Nanobody design against sporulation protein YabP

The target is sporulation protein YabP from the Terrabacteria group, possibly a single domain of it.

Target sequence: MDNRLESVTLISEIKLNDRKKVSLSGLKKLVSFDPEEFVMDTNLGPLVLKGSNLEIVKLDIIDGNLQIKGKINSLVYLDGKDSKKDNGILAKLFK

Starting nanobody, numbered sequentially along the chain: QVQLQESGGGLVQAGGSLRLSCAASGSISRFNIMGWYRQAPGKQRELVAHSIGGSNTDYADSVKGRFTISRDNAKNTVYLQMNSLKPEDTAVYYCNALRARRGYPVDEYWGQGTQVTVSS

Here is the predicted structure of the unmutated complex.
């Protein structure tokens, strides 16, 4: 039995245009957001996007697609070690 | 707990119009995103329209120019005006709302759905 269905469910892409627009797929959950920070759970793990004047352009919570506009400063995946260092913040956001 | 209740569905001939309503049990001004999804028999639920923030709207390509989402804060209701209906629009339509607050997880709410059937 091949694993074709499992590889499709693991697809996660991020497209960054001009530091002003991010399109991402593979979103499992939009955990929190405000104009400076998006916290997301994705097929590839937790992801934090930071910037300024951030606004949602499109959100499809079934297909897991999200488009954000604003000034993009950083996109950081949080591995298990990084998640422990940020336990207080993530724990509060997931309560 | 916030409750969302859809209404306005029914049977309509192709080319006709319907307006769906989604009444919230509290103020809708607190929701950053409200919108409509739909699910046809044997298909995955799909996004139809969003009302995002103060004035941004977005639509699925298949409904652009035919459907309009709007909010009425005084009635705590979100509408989906559906014009030029096609048999392909037949589905259960679901209202969805998201609330974001600084320091808290996003709250996600769904209605129970209203059936729209478009006959040819």

Every structure and binding outcome described here is computed rather than measured.

Trial 1. Pro105Asp replaces a CDR3 proline that rests against target Leu93 and Phe94. Predicted binding is essentially unchanged, and the starting design remains the parent sequence. The aspartate only grazes target Val31, so the proline's hydrophobic contacts appear dispensable.

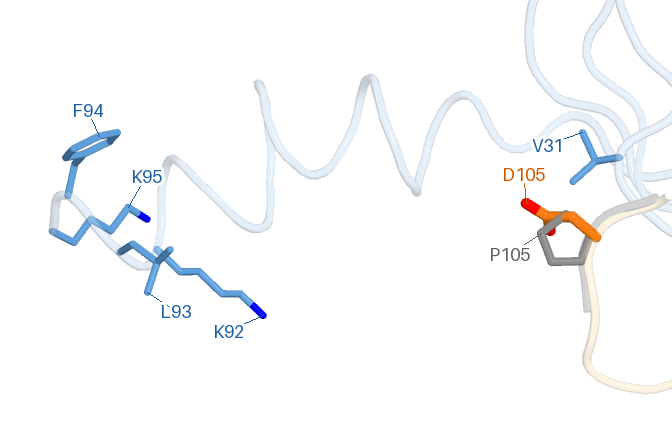
Pro105Asp near target Val31 and Lys92 to Lys95, with the old side chain in gray, the new one in orange and target residues in blue. The close-ups each come from a single predicted structure, whose polar contacts are dashed; the description keeps to bonds found in a majority of the models.

Trial 2. Ile52Val/Gly103Asp alters a CDR2 residue touching target Ile56 and a CDR3 glycine that brushes target Leu93. The pair has little predicted effect on binding and is not kept. Val52 still reaches Ile56, Asp103 finds no stable partner, and binder His50 loses its packing against target Leu59. Preserving the Ile56 contact may explain the tolerance.

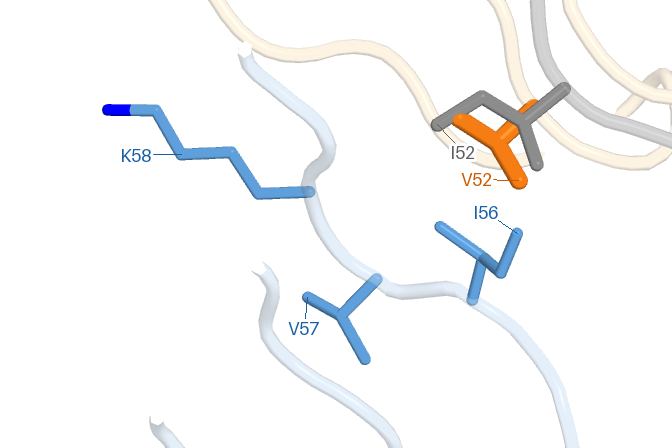
Ile52Val beside target Ile56, Val57 and Lys58.

Trial 3. Arg102Gln neutralizes a CDR3 residue that forms salt bridges with target Asp34 and Glu36. Binding is predicted to stay about the same, so the parent sequence stands. Glutamine keeps only a faint contact with Asp34. The salt bridges seem to contribute little, as is common where water competes for charged groups.

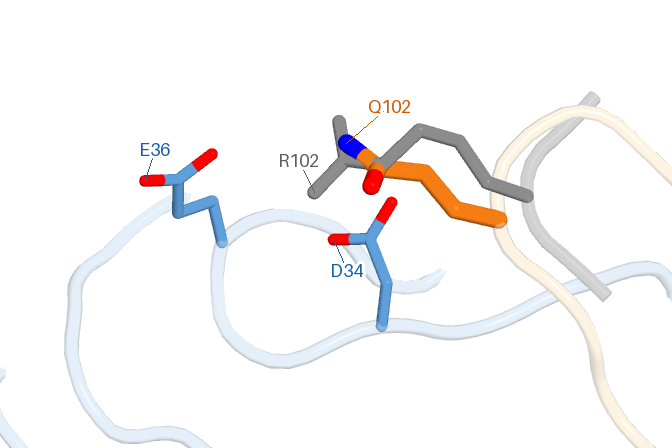
Arg102Gln with target Asp34 and Glu36.

Trial 4. Glu108Leu changes a CDR3 glutamate lying against target Ile61. It is predicted to improve binding, and the variant becomes the parent sequence. Leucine keeps that contact, and binder Leu98 now meets target Phe33, although binder Arg102 loses its salt bridge to target Asp34. A nonpolar side chain probably suits Ile61 better than a carboxylate, which is costly to shield from water.

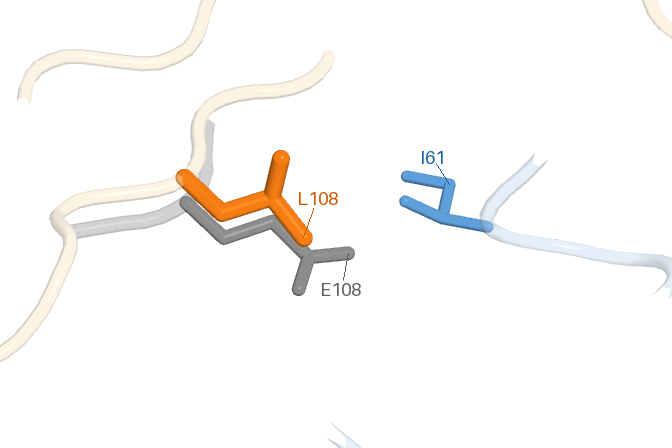
Glu108Leu next to target Ile61.

Trial 5. Asp58Ile/Ala100Ile changes a CDR2 residue touching target Lys58 and a CDR3 residue touching target Phe33. The combination is predicted to impair binding and is discarded. Both isoleucines retain those partners, but binder Asn32, Leu98 and Val106 all lose contact with Phe33. Crowding by Ile100 is plausible, though this trial cannot separate the changes.

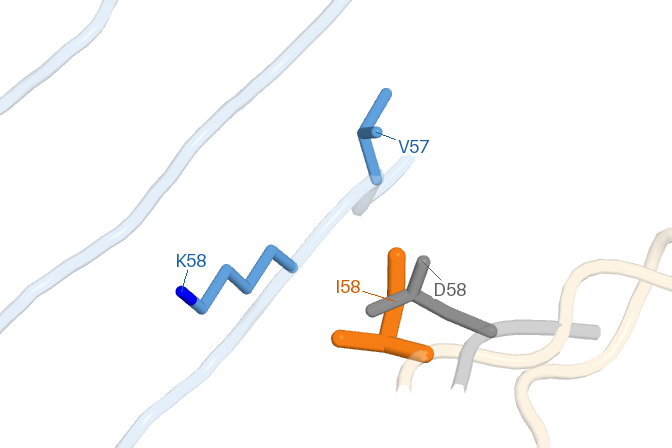
Asp58Ile beside target Val57 and Lys58.

Trial 6. His50Glu/Leu98His/Arg102Asn alters three interface positions. In CDR2, His50 touches target Lys58 and Leu59 and hydrogen-bonds to the Leu59 backbone; in CDR3, Leu98 touches target Phe33, while Arg102 touches target Asp34 and pairs with Glu36. These changes are predicted to impair binding severely and are dropped. No reliable binding arrangement emerges, so the new contacts are unknown. Placing charged or polar groups beside Leu59 and Phe33 may be responsible.

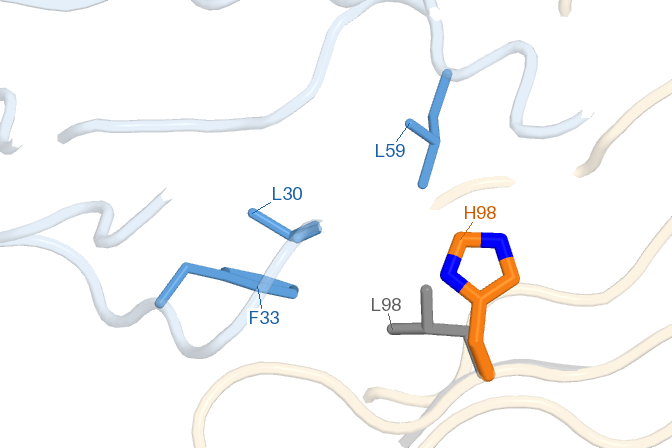
Leu98His near target Leu30, Phe33 and Leu59, with the variant overlaid on the earlier design's pose.

Trial 7. Asn96Ile/Leu98Trp/Pro105Val changes three CDR3 residues. Asn96 grazes target Ile61, Leu98 touches target Phe33, and Pro105 lightly meets target Val31 and Ser32. A large impairment of binding is predicted, leaving the parent sequence in place. On the target, Ile96 now contacts Ile61, Trp98 reaches Leu30, Leu59 and Ile61, and Val105 meets Lys95. Binder Ile33 trades target Ile56 and Leu59 for Phe33, and binder Leu47 leaves target Asp60. The added bulk may disturb the fit, despite a new hydrogen bond from binder Asn56 to the target Ile56 backbone.

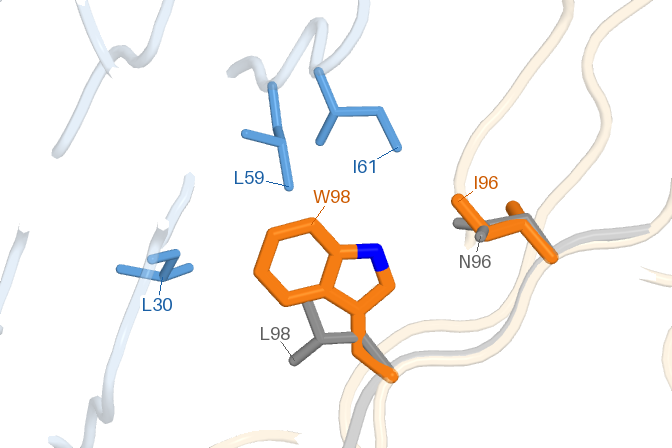
Leu98Trp and Asn96Ile with target Leu30, Leu59 and Ile61, the old binder overlaid on the new pose.

Trial 8. Ile33Thr changes a CDR1 residue nestled against target Ile56 and Leu59. The change is predicted to impair binding and is not retained. Threonine loses Leu59 and scarcely reaches Ile56, suggesting that it is too small and polar for this hydrophobic patch.

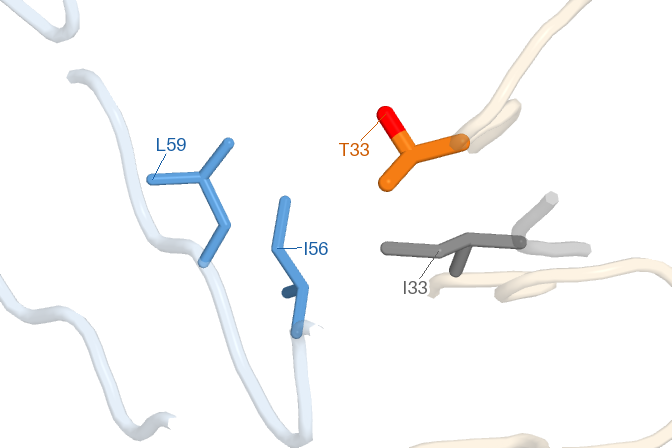
Ile33Thr facing target Ile56 and Leu59.

Trial 9. Asp58Ser/Arg102Asn shortens two side chains, the first touching target Lys58 and the second engaging target Asp34 and Glu36. Predicted binding is impaired, and the pair is set aside. Ser58 only skims target Val57 and Lys58, and Asn102 hardly reaches Asp34. Since glutamine was tolerated at position 102, lost contact at binder position 58 is the likelier cause, although neither change is isolated.

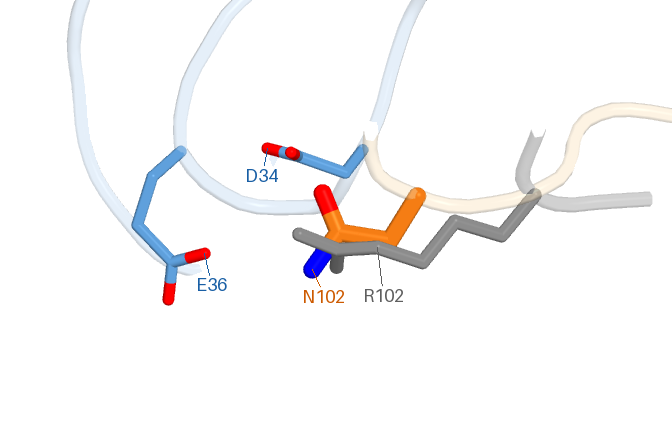
Arg102Asn with target Asp34 and Glu36.

Trial 10. Arg102Lys exchanges the basic residue that touches target Asp34 and forms a salt bridge with Glu36. No appreciable change in binding is predicted, and the parent sequence keeps arginine. Lysine reproduces both interactions, as expected of another long, positively charged side chain.

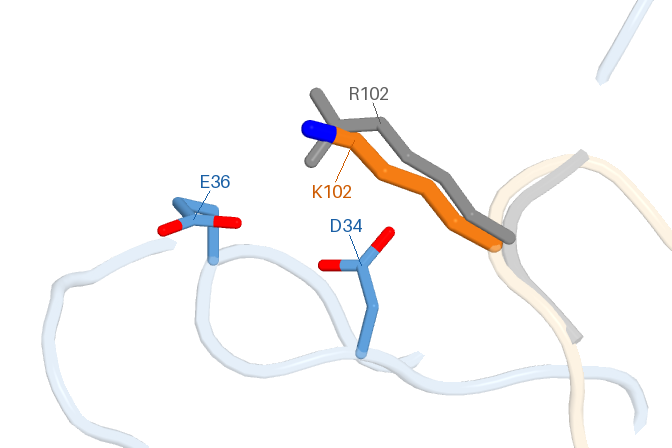
Arg102Lys with target Asp34 and Glu36, the old binder overlaid on the new pose.

Trial 11. Leu108Ile alters the branching of the side chain against target Ile61. Predicted binding holds steady, and leucine stays. Isoleucine maintains the contact, and binder Arg102 regains its salt bridge to target Asp34. Nonpolar character seems to matter more than exact shape at position 108.

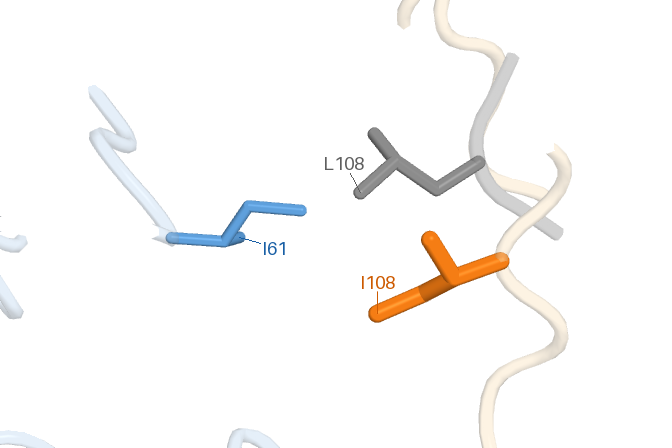
Leu108Ile next to target Ile61.

Trial 12. Leu98Trp, now alone, enlarges a residue that touches target Phe33. It is predicted to impair binding and is discarded. Tryptophan contacts target Leu30, Leu59 and Ile61 instead, while binder Val106, Leu108 and Trp110 lose target Leu30, Ile61 and Ile62, respectively. The large ring apparently displaces its neighbors, a cost that the restored salt bridge from binder Arg102 to target Asp34 does not offset.

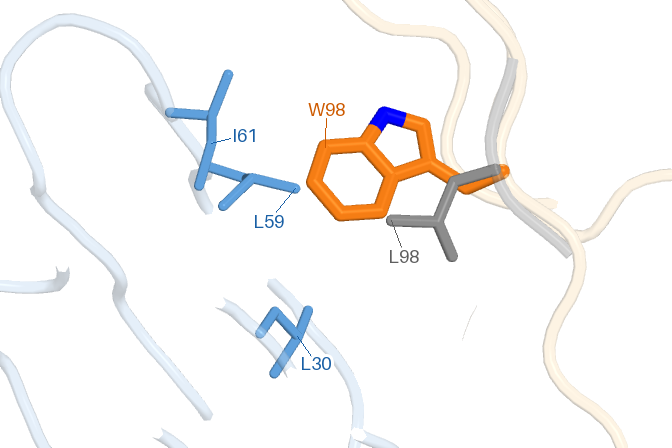
Leu98Trp among target Leu30, Leu59 and Ile61, the old binder overlaid on the new pose.

Trial 13. Leu108Gln puts an amide in place of the leucine contacting target Ile61. The prediction is impaired binding, so the parent sequence is retained. Glutamine makes only marginal contact with Ile61, and binder Leu98 loses target Phe33. With both glutamate and glutamine faring worse than leucine, removing the charge appears insufficient without a hydrophobic replacement.

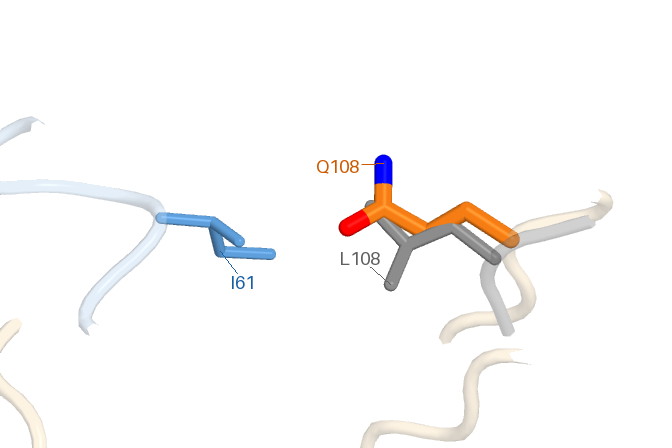
Leu108Gln next to target Ile61.

Trial 14. Ile33Phe/Arg102Leu changes the CDR1 residue touching target Ile56 and Leu59 and the CDR3 residue engaging target Asp34 and Glu36. Together they are predicted to impair binding greatly, and neither is kept. The binder's new phenylalanine contacts only Leu59, while Leu102 touches Asp34 and cannot form a salt bridge. A poorly fitting ring, a nonpolar group beside an acid, or both could be responsible.

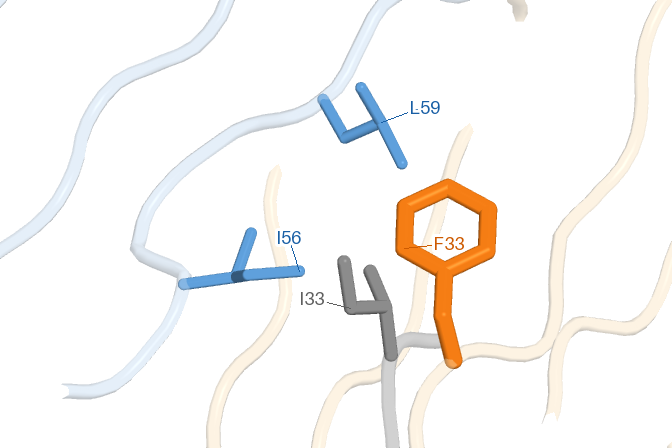
Ile33Phe facing target Ile56 and Leu59.

Trial 15. Asp58Ile/Asp107Glu changes the aspartate touching target Lys58 and a CDR3 residue with no persistent target contact. This pair is predicted to improve binding and enters the parent sequence. Ile58 spreads across target Ile56, Val57 and Lys58, while Glu107 still has no stable partner. The pose shifts: binder Ile33 and Ile52 reach target Phe33 but give up target Ile56 and Val57, respectively, and binder His50 leaves target Lys58. Binder Asn56 gains a hydrogen bond to the target Ile56 backbone. Broader nonpolar contact by Ile58 may explain the gain, though Glu107 could act indirectly. The result also points to Ala100Ile as the likely liability in trial 5.

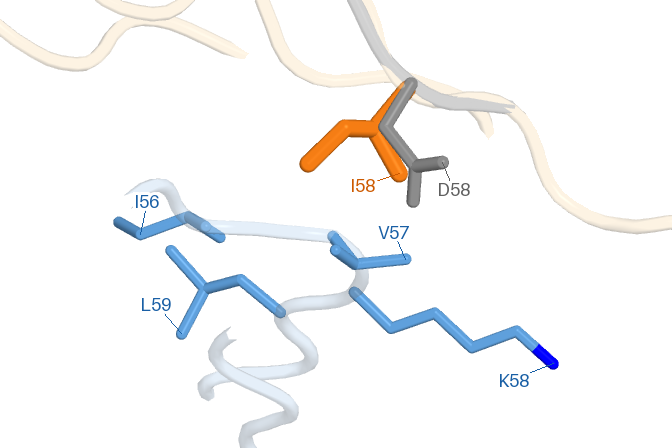
Asp58Ile along target Ile56 to Leu59, the old binder overlaid on the new pose.

Trial 16. Ile58Tyr/Tyr104Glu/Val106Trp changes one CDR2 and two CDR3 residues. Ile58 lies along target Ile56 to Lys58, Tyr104 brushes target Lys92, and Val106 touches target Lys29 and Val31. Binding is predicted to improve, and all three changes are carried forward. Tyr58 contacts Lys58, Glu104 has no lasting contact, and Trp106 keeps valine's partners while hydrogen-bonding to the target Leu30 backbone. Binder Leu47 gains target Lys58 and binder His50 regains its hydrogen bond to the target Leu59 backbone, while binder Ile33 and Pro105 lose target Leu59 and Lys95, respectively. The added hydrogen bonds and aromatic rings beside lysine chains may help, but no single change can be credited.

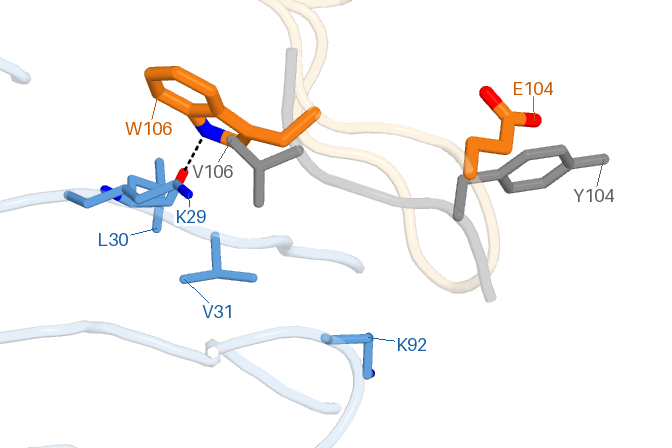
Val106Trp and Tyr104Glu with target Lys29, Leu30, Val31 and Lys92.

Trial 17. Asn32Tyr enlarges a CDR1 residue touching target Phe33. The change is predicted to impair binding sharply and is dropped. Tyrosine contacts target Phe33 and Ile56, and the pose moves. Binder Ile33 and Ile52 lose Phe33, while binder Ile33 and Tyr37 gain contacts with target Leu59 and binder His50 slides toward target Lys58. The ring probably disrupts the existing fit around Phe33.

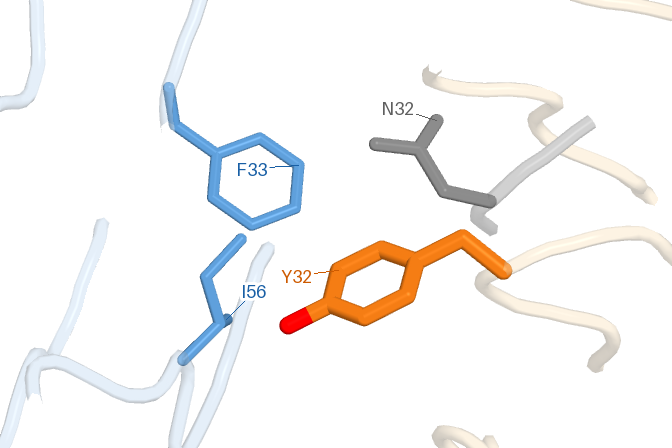
Asn32Tyr beside target Phe33 and Ile56.

Trial 18. His50Tyr/Tyr58Ala/Ala100Tyr changes three contact residues. His50 touches target Leu59 and hydrogen-bonds to its backbone, Tyr58 touches target Lys58, and Ala100 meets target Leu30 and Phe33, forming a backbone hydrogen bond with the latter. Severely impaired binding is predicted, and the parent sequence stands. The variant has no dependable pose. Crowding at binder positions 50 and 100 and lost contact at 58 are all possible causes.

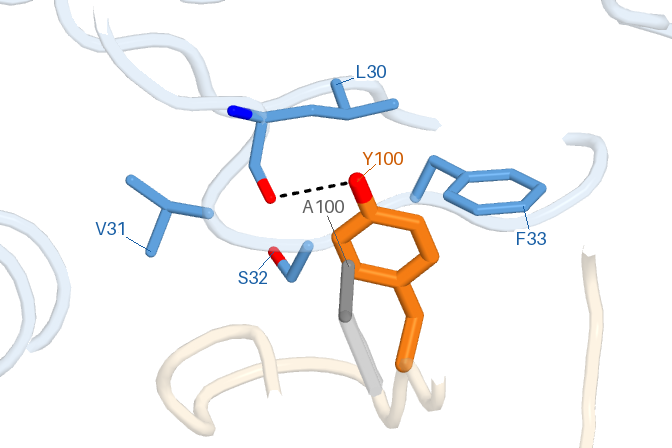
Ala100Tyr near target Leu30, Val31, Ser32 and Phe33.

The best design comes from trial 16 and differs from the start by Asp58Tyr/Tyr104Glu/Val106Trp/Asp107Glu/Glu108Leu. It is predicted to bind far better than the starting nanobody, with a confidently modelled interface.

Final sequence: QVQLQESGGGLVQAGGSLRLSCAASGSISRFNIMGWYRQAPGKQRELVAHSIGGSNTYYADSVKGRFTISRDNAKNTVYLQMNSLKPEDTAVYYCNALRARRGEPWELYWGQGTQVTVSS

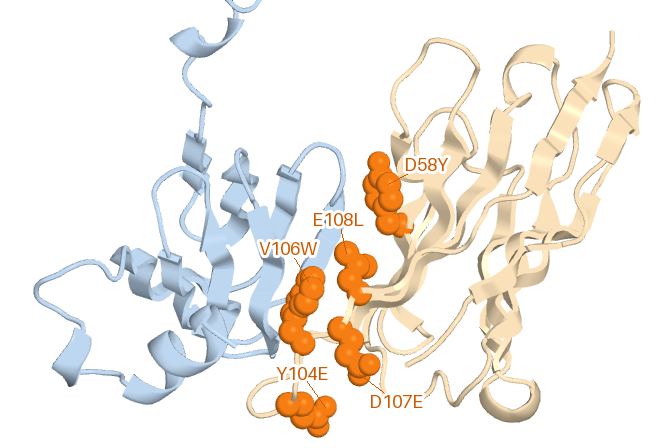
The final complex, with the target in pale blue, the binder in pale orange and side chains that differ from the start as orange spheres.

The predictions favor a binder that covers the target's hydrophobic strand residues and the loop at Ile61 and Ile62, while hydrogen-bonding to the backbone of target Leu30, Phe33, Ile56, Leu59 and Ile61. Binder position 108 suits leucine or isoleucine against target Ile61, alongside framework Tyr37, Gln44, Arg45 and Trp110, which cover target Ile62. Around target Phe33, the favored binder residues are Asn32, Ile33, an aliphatic residue at 52 and a small Ala100, with leucine retained at 98. Binder His50 at target Leu59 appears worth keeping, although it was only replaced in combination. Isoleucine or tyrosine at binder position 58 and tryptophan at 106 feature in improved designs, each alongside other changes. Binder position 102 accepts arginine, lysine or glutamine near target Asp34, and its salt bridges appear optional. The predictions disfavor polar residues at binder position 108, threonine at 33 and large rings at 32 or 98, and probably extra bulk at 100.